Student: The target is an ASCH domain-containing protein from unclassified Caudoviricetes.

Target sequence: MTTHTVKSWSHFYDEIVAGRKMHDMRDMKDRDYKVGDFLDLQRYDNVNGKYTGESALVEITYITSRNTPCAFSSSALDRDYCILSLKLIEDGIDGDEHH

Starting minibinder sequence: QSPIEQLFVAVYALIRILESNESDEIKEMALDAITDIAEDAYEKGYQGSSLLFEVALHGIDGLVEKAKKEGNKKLEKAGRKAFNRIMDLVKSYQ

Predicted structure:
């Protein structure tokens, strides 16, 4: 199993941690994602172009790609884009929380 | 081909322009076109619009990161503006 450390745009990060967003779109060009791998989501403020220091751990439970039989996915997932289905494992990982 | 599928085709073609050796002016026009398509999908409420927004965000982020690496601050700013506008649609769509 592999843990992938990836940038997560702050709104999508917040929705994933809240349990409202259960998927993440990624480009497989740079990564070999597999079911059972983890994402180490690094919260990124795209307005200011900075990591916020917060992170969350999610498990990849399913992968939808252009090779999955689905007429809609063939148009929506051109190139190496995929949709990762996620299970939240840990949120708010911050080593400095108890001062 | 459904209307939303036609919008995906258009967005992917525009993303290829962002990734190309075209001038910054043409890339800025492509950013504007992607934004217009996202706004149209938002207003029409097509099924699949949320995924269209995510594709657009990924394509635009690629331009922003490349412009940042190259020190192209004007293009980086234009890309961030388009990105944040589409993210605002995402926030309102739900």
């Amino acid at each position: 199993m592999t843990t992938h450390t990836v940038k997560s745009w702050s709104h999508f990060y917040d929705e994933i941690v809240a349990g409202r967003k259960m998927h993440d779109m990624r480009d497989m060009k740079d990564r070999d994602y597999k079911v059972g791998d983890f994402l180490d989501l690094q919260r990124y403020d795209n307005v200011n172009g900075k990591y916020t220091g917060e992170s969350a751990l999610v498990e990849i439970t399913y992968i939808t790609s252009r090779n999955t039989p689905c007429a809609f996915s063939s148009s929506a997932l051109d190139r190496d884009y995929c949709i990762l289905s996620l299970k939240l494992i840990e949120d708010g990982i911050d080593g400095d929380e108890h001062h | 081909q459904s209307p939303i599928e036609q919008l995906f085709v258009a967005v992917y073609a525009l993303i290829r322009i962002l990734e190309s050796n075209e001038s910054d002016e043409i890339k800025e026009m492509a950013l504007d076109a992607i934004t217009d398509i996202a706004e149209d999908a938002y207003e029409k409420g097509y099924q699949g619009s949320s995924l269209l927004f995510e594709v657009a965000l990924h394509g635009i982020d690629g331009l922003v990161e490349k412009a940042k690496k190259e020190g192209n601050k004007k293009l980086e700013k234009a890309g961030r503006k388009a990105f944040n506008r589409i993210m605002d649609l995402v926030k309102s769509y739900q």

All structures and binding outcomes here are computed predictions, and none is measured in an experiment.

What does the binder edit R16K do?

Tutor: It is predicted to weaken binding, so the start remains the best design so far. R16, on the binder's first helix, forms a salt bridge with target D78. Lysine keeps the charge but finds no steady partner here, perhaps because it is shorter. A bridge appears between binder E19 and target K29 without making up the loss.

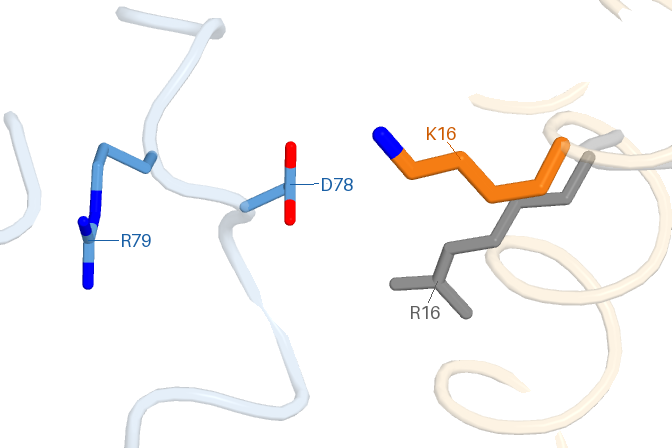
Binder edit R16K is shown near target D78 and R79, with the old side chain in gray, the new one in orange and target residues in blue. In every panel, a dashed line is a polar contact in that particular model; some don't hold up in repeat predictions, and the text doesn't count them.

Student: What about I15D with E54Y?

Tutor: The pair is expected to hurt and is dropped. On helix 1, I15 only grazes target R79, and aspartate makes no lasting contact. On helix 3, E54 lies against target F12, H23 and M25, with a salt bridge to K21 and a hydrogen bond to H23. Tyrosine keeps only the F12 and M25 contacts. Losing the polar links is a plausible cause, though the edits are not separated.

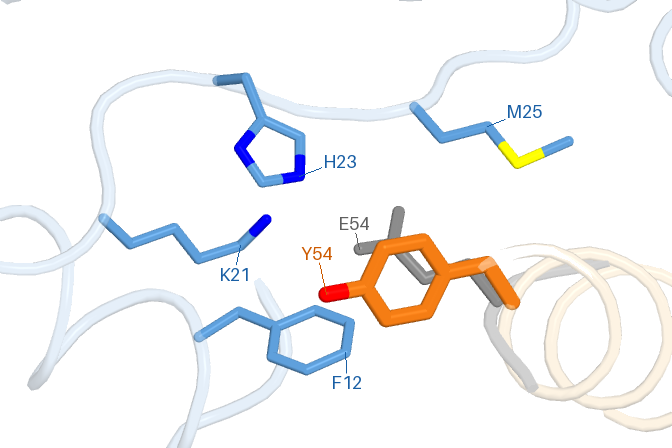
Binder edit E54Y is shown with target F12, K21, H23 and M25.

Student: How does R80Y fare, on helix 4?

Tutor: Predicted binding is reduced, so R80 stays. The arginine donates a hydrogen bond to the backbone of target N46, while tyrosine merely brushes target Y44, N46 and G49. The ring apparently gains too little packing to replace that bond.

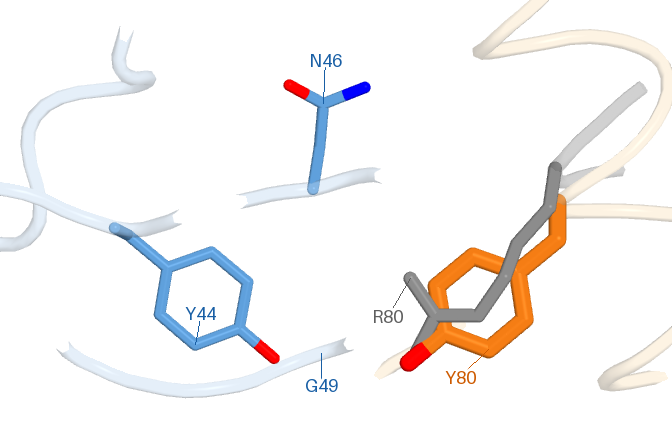
Binder edit R80Y is shown beside target Y44, N46 and G49.

Student: And F8M together with V55A?

Tutor: Predicted binding is essentially unchanged, and the mutant is not adopted. F8 on helix 1 rests against target S75 and A76, whereas methionine just skims A76. On helix 3, trimming V55 to alanine keeps target M25 but loses target Y81. This much thinning of the packing seems tolerable.

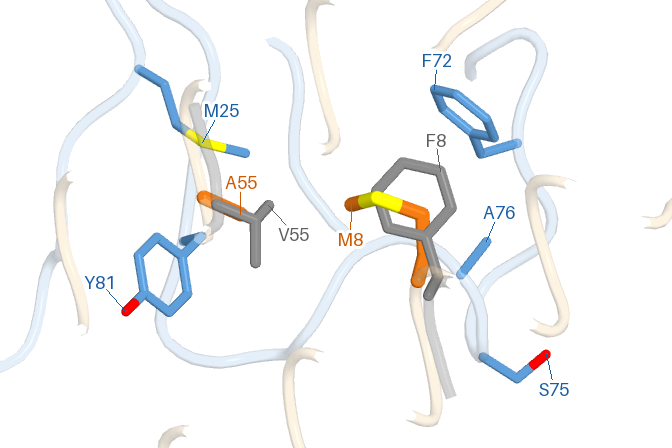
Binder edits V55A and F8M are shown with target M25, F72, S75, A76 and Y81.

Student: What happens with H58T?

Tutor: It is expected to make little difference, so the start stands. H58, on helix 3, touches target W9, M25 and Y81 and hydrogen-bonds to the M25 backbone. The smaller threonine reaches only Y81. The contacts do not explain why losing so much costs so little.

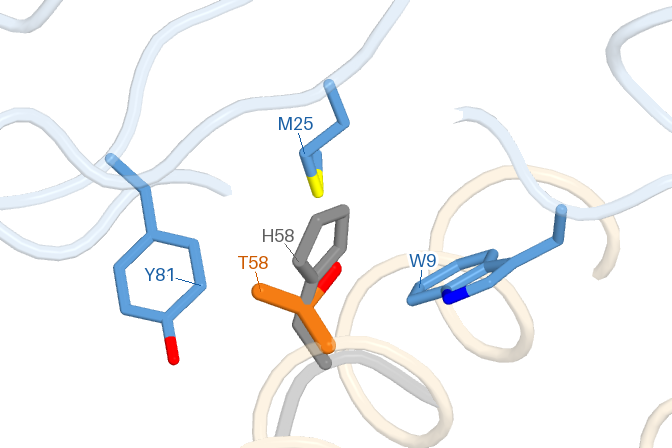
Binder edit H58T is shown among target W9, M25 and Y81.

Student: What do R16L and E54R do together?

Tutor: They are predicted to destabilize the complex severely and are discarded. The mutant cannot be placed reliably on the target, so its contacts are unknown. Leucine cannot keep the salt bridge from binder R16 to target D78, and arginine reverses the charge that pairs binder E54 with target K21. Either could contribute.

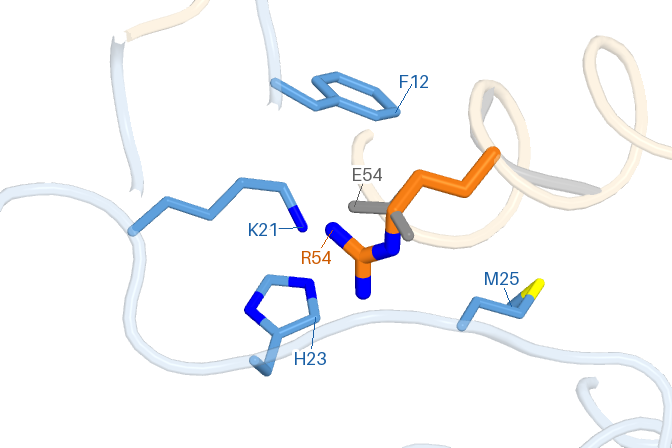
Binder edit E54R is shown near target F12, K21, H23 and M25, with the mutant overlaid on the earlier design's pose.

Student: How about D61H?

Tutor: It is predicted to weaken binding, so D61 stays. This helix 3 aspartate forms a salt bridge with target K7 and leans on target W9. Histidine still touches both and hydrogen-bonds to K7, but it is mostly neutral, which suggests that the negative charge matters.

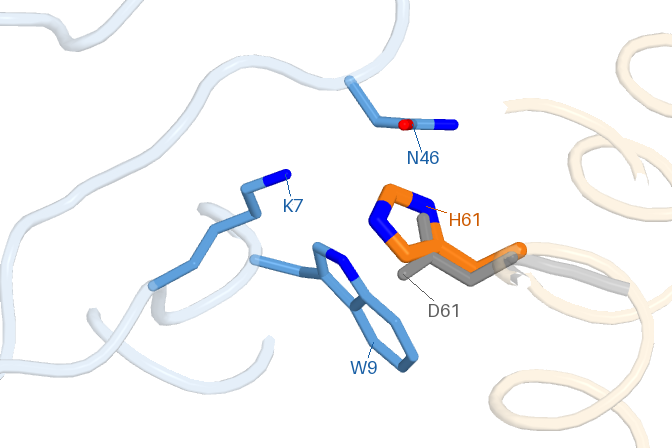
Binder edit D61H is shown with target K7, W9 and N46.

Student: What does E54R do by itself?

Tutor: Predicted binding is sharply reduced, and E54 is kept. Arginine still lies against target F12 and M25 and hydrogen-bonds to target H23, but the salt bridge to target K21 gives way to two positive charges close together. That repulsion is the likely cause, and this edit could account for much of the loss seen when it is paired with R16L.

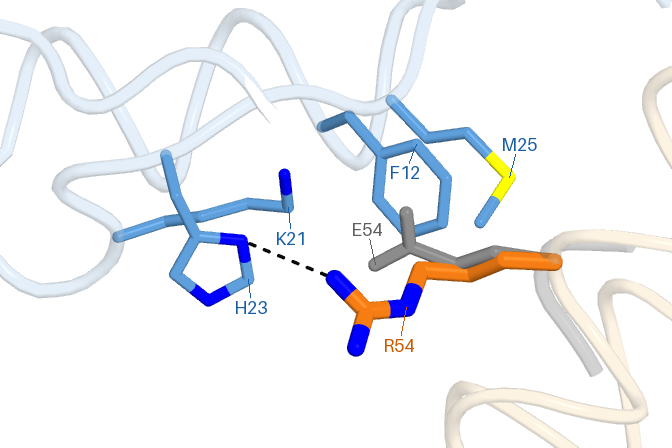
Binder edit E54R is shown with target F12, K21, H23 and M25.

Student: What about Y12F combined with R16K?

Tutor: This mutant is predicted to strengthen binding and becomes the best design so far, with both edits carried forward. Binder Y12, on helix 1, hydrogen-bonds to the backbone of target A76 and D78 and packs against those residues, R79 and Y81. Lacking the hydroxyl, phenylalanine settles against target L77, D78 and Y81. Binder K16 now bridges to target D78 and D80, although it sits near the positive target K29, which pairs with binder E19.

Since R16K alone is expected to hurt, the changed ring packing may help position the lysine. But Y12F is not examined alone, so the gain belongs to the pair.

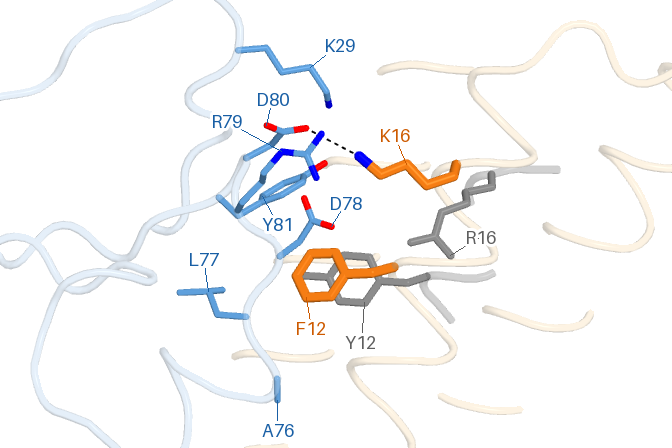
Binder edits Y12F and R16K are shown with target K29, A76, L77, D78, R79, D80 and Y81.

Student: From there, what do the binder edits F12Y and F83R do?

Tutor: They are expected to hurt badly, and neither is kept. The restored tyrosine touches target L77 and Y81 but loses D78, and its earlier hydrogen bonds do not return. On helix 4, F83 packs against target W9 and N46, while arginine keeps only W9. Binder H58 also loses target W9 and its bond to the M25 backbone, meeting target D27 instead. A charge may fit poorly in place of the aromatic F83, but the blame cannot be divided.

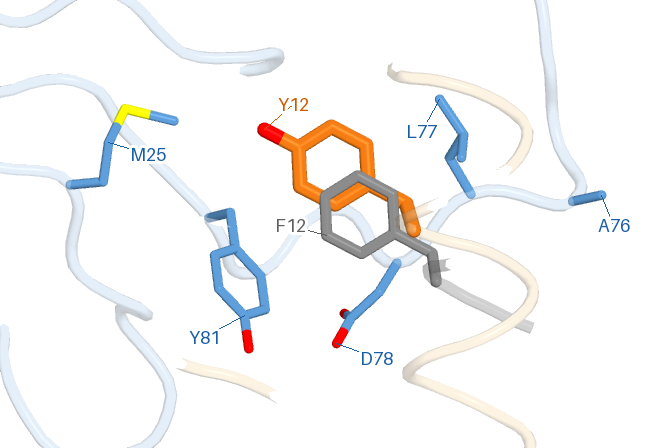
Binder edit F12Y is shown with target M25, A76, L77, D78 and Y81.

Student: How does H58R fare?

Tutor: Predicted binding is improved, and H58R joins Y12F and R16K in the best design so far. Like the histidine, arginine contacts target W9 and R26 and hydrogen-bonds to the backbone of target M25. It gives up packing against M25 but adds a salt bridge to target D24. That bridge probably outweighs being near the positive target R26, and it may also ease the closeness of binder E54 to D24, both negative.

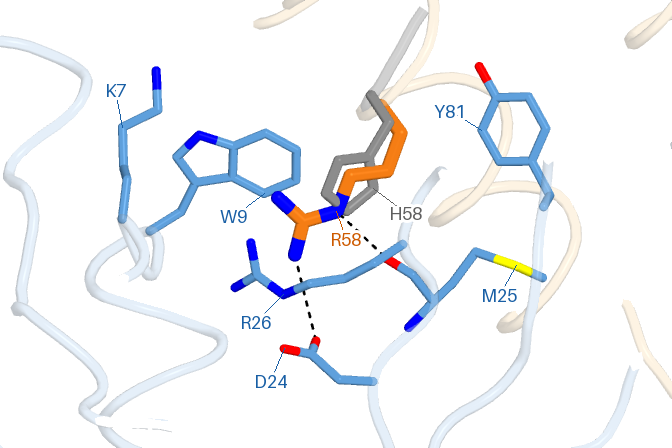
Binder edit H58R is shown with target W9, D24, M25 and R26.

Student: And R58F with R80H?

Tutor: The pair is predicted to destabilize the complex and is set aside. Phenylalanine packs against target W9, R26, D27 and Y81, but can form neither the D24 salt bridge nor the hydrogen bond to the M25 backbone. Binder R80 by now only grazes target N46, and histidine there has no steady partner. Position 58 thus seems the likelier cause, though it is not isolated.

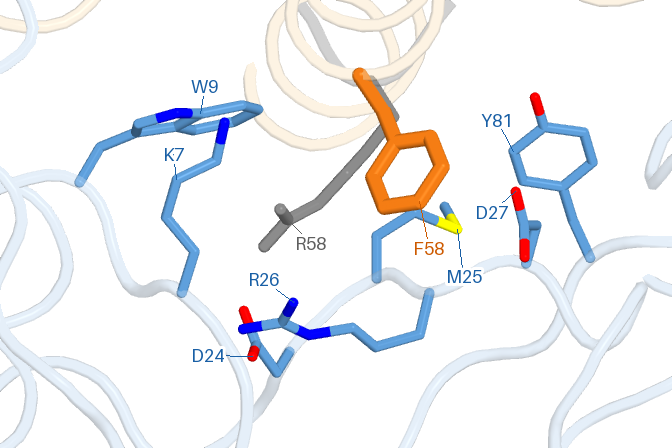
Binder edit R58F is shown with target W9, D24, M25, R26, D27 and Y81.

Student: What about R58E with F83L?

Tutor: Predicted binding is greatly reduced, so both are dropped. Glutamate loses target D24 and W9. It hydrogen-bonds to the backbone of target D27 but sits near that residue's negative charge, as binder E19 now does too. Leucine at binder position 83 keeps target W9 and loses N46. Repulsion and reduced packing may both play a part.

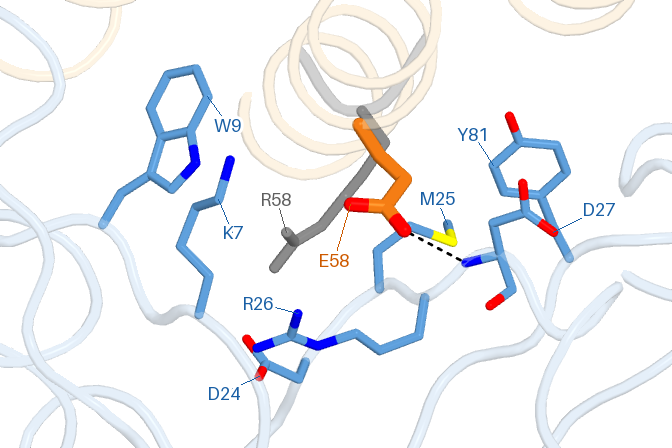
Binder edit R58E is shown with target W9, D24, R26, D27 and Y81.

Student: What does F8P do?

Tutor: It is predicted to weaken binding greatly, and F8 stays. In the best design so far, F8 rests on target F72. Proline touches both F72 and target A76, so lost contacts do not explain the result. More likely it distorts helix 1, since proline restricts the backbone and lacks the amide hydrogen that a helix uses for bonding.

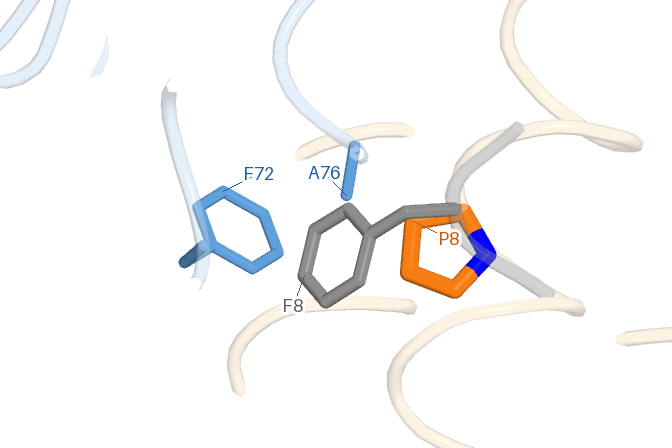
Binder edit F8P is shown beside target F72 and A76.

Student: How about D61T?

Tutor: It is expected to hurt and is not kept. Threonine still leans on target W9 but loses the salt bridge to target K7. As with histidine here, keeping the packing seems not to compensate for giving up the charge.

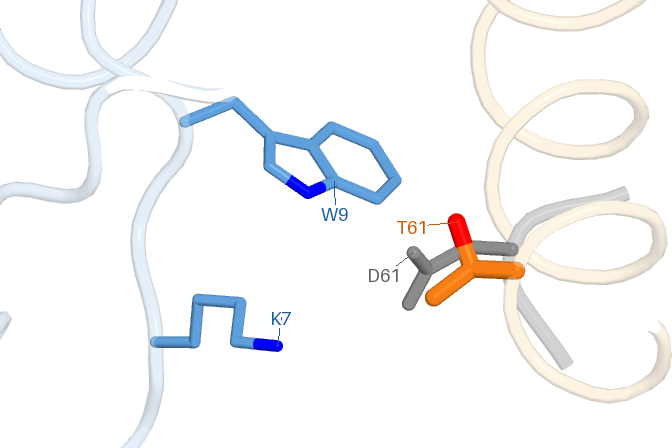
Binder edit D61T is shown beside target K7 and W9.

Student: What happens with F12L in the binder?

Tutor: It is predicted to destabilize the complex strongly, so phenylalanine stays. Leucine keeps target D78 and Y81 but no longer reaches L77. Being hydrophobic is apparently not enough, and the broad, flat ring may fit this surface better than a smaller branched chain.

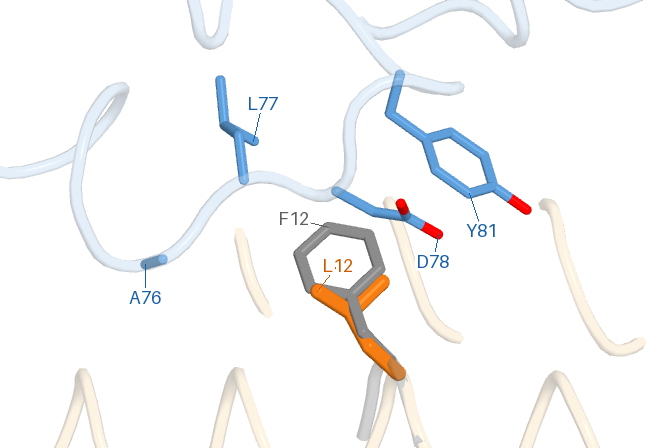
Binder edit F12L is shown with target A76, L77, D78 and Y81.

Student: And E19M with L57Q?

Tutor: Together they are expected to hurt a great deal, and neither is adopted. Methionine loses the salt bridge from helix 1 to target K29. On helix 3, L57 packs against target W9 and F12, while glutamine keeps W9, loses F12 and hydrogen-bonds to target H11. Helix 4 contacts shift as well, with binder M87 leaving W9 and binder K91 leaving H11. A polar amide probably suits this aromatic patch poorly, but the lost bridge could matter too.

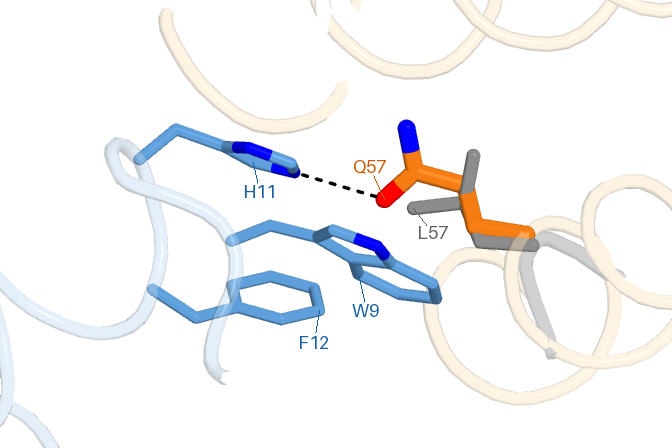
Binder edit L57Q is shown with target W9, H11 and F12.

Student: Which design is best overall?

Tutor: The one carrying Y12F, R16K and H58R. Its predicted binding is much improved over the start, and its interface is modelled with confidence.

Final sequence: QSPIEQLFVAVFALIKILESNESDEIKEMALDAITDIAEDAYEKGYQGSSLLFEVALRGIDGLVEKAKKEGNKKLEKAGRKAFNRIMDLVKSYQ

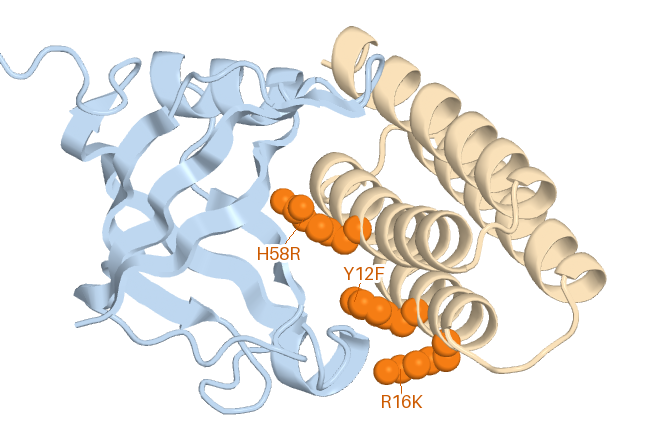
The whole final complex is shown with the target in pale blue, the binder in pale orange and the side chains that differ from the start as orange spheres.

Student: So what does this target want from a binder?

Tutor: The predictions favor matched charges around hydrophobic packing. On binder helix 3, that means glutamate at 54 for target K21 and H23, arginine at 58 for target D24 and the M25 backbone, and aspartate at 61 for target K7. On helix 1, they favor phenylalanine at 12 against target L77, D78 and Y81, together with lysine at 16 for target D78 and D80.

Binder L57 and F83 cover target W9, and binder E19 pairs with target K29. These look worth keeping, although the evidence comes only from paired edits. Binder positions 8 and 55 seem more forgiving, at least of methionine and alanine together in the starting design.

The predictions argue against a positive charge at binder position 54, a neutral residue at 61, leucine at 12 and proline at 8. Less certainly, they disfavor an acid at 58 and polar side chains in place of L57 or F83 against the target's aromatic patch.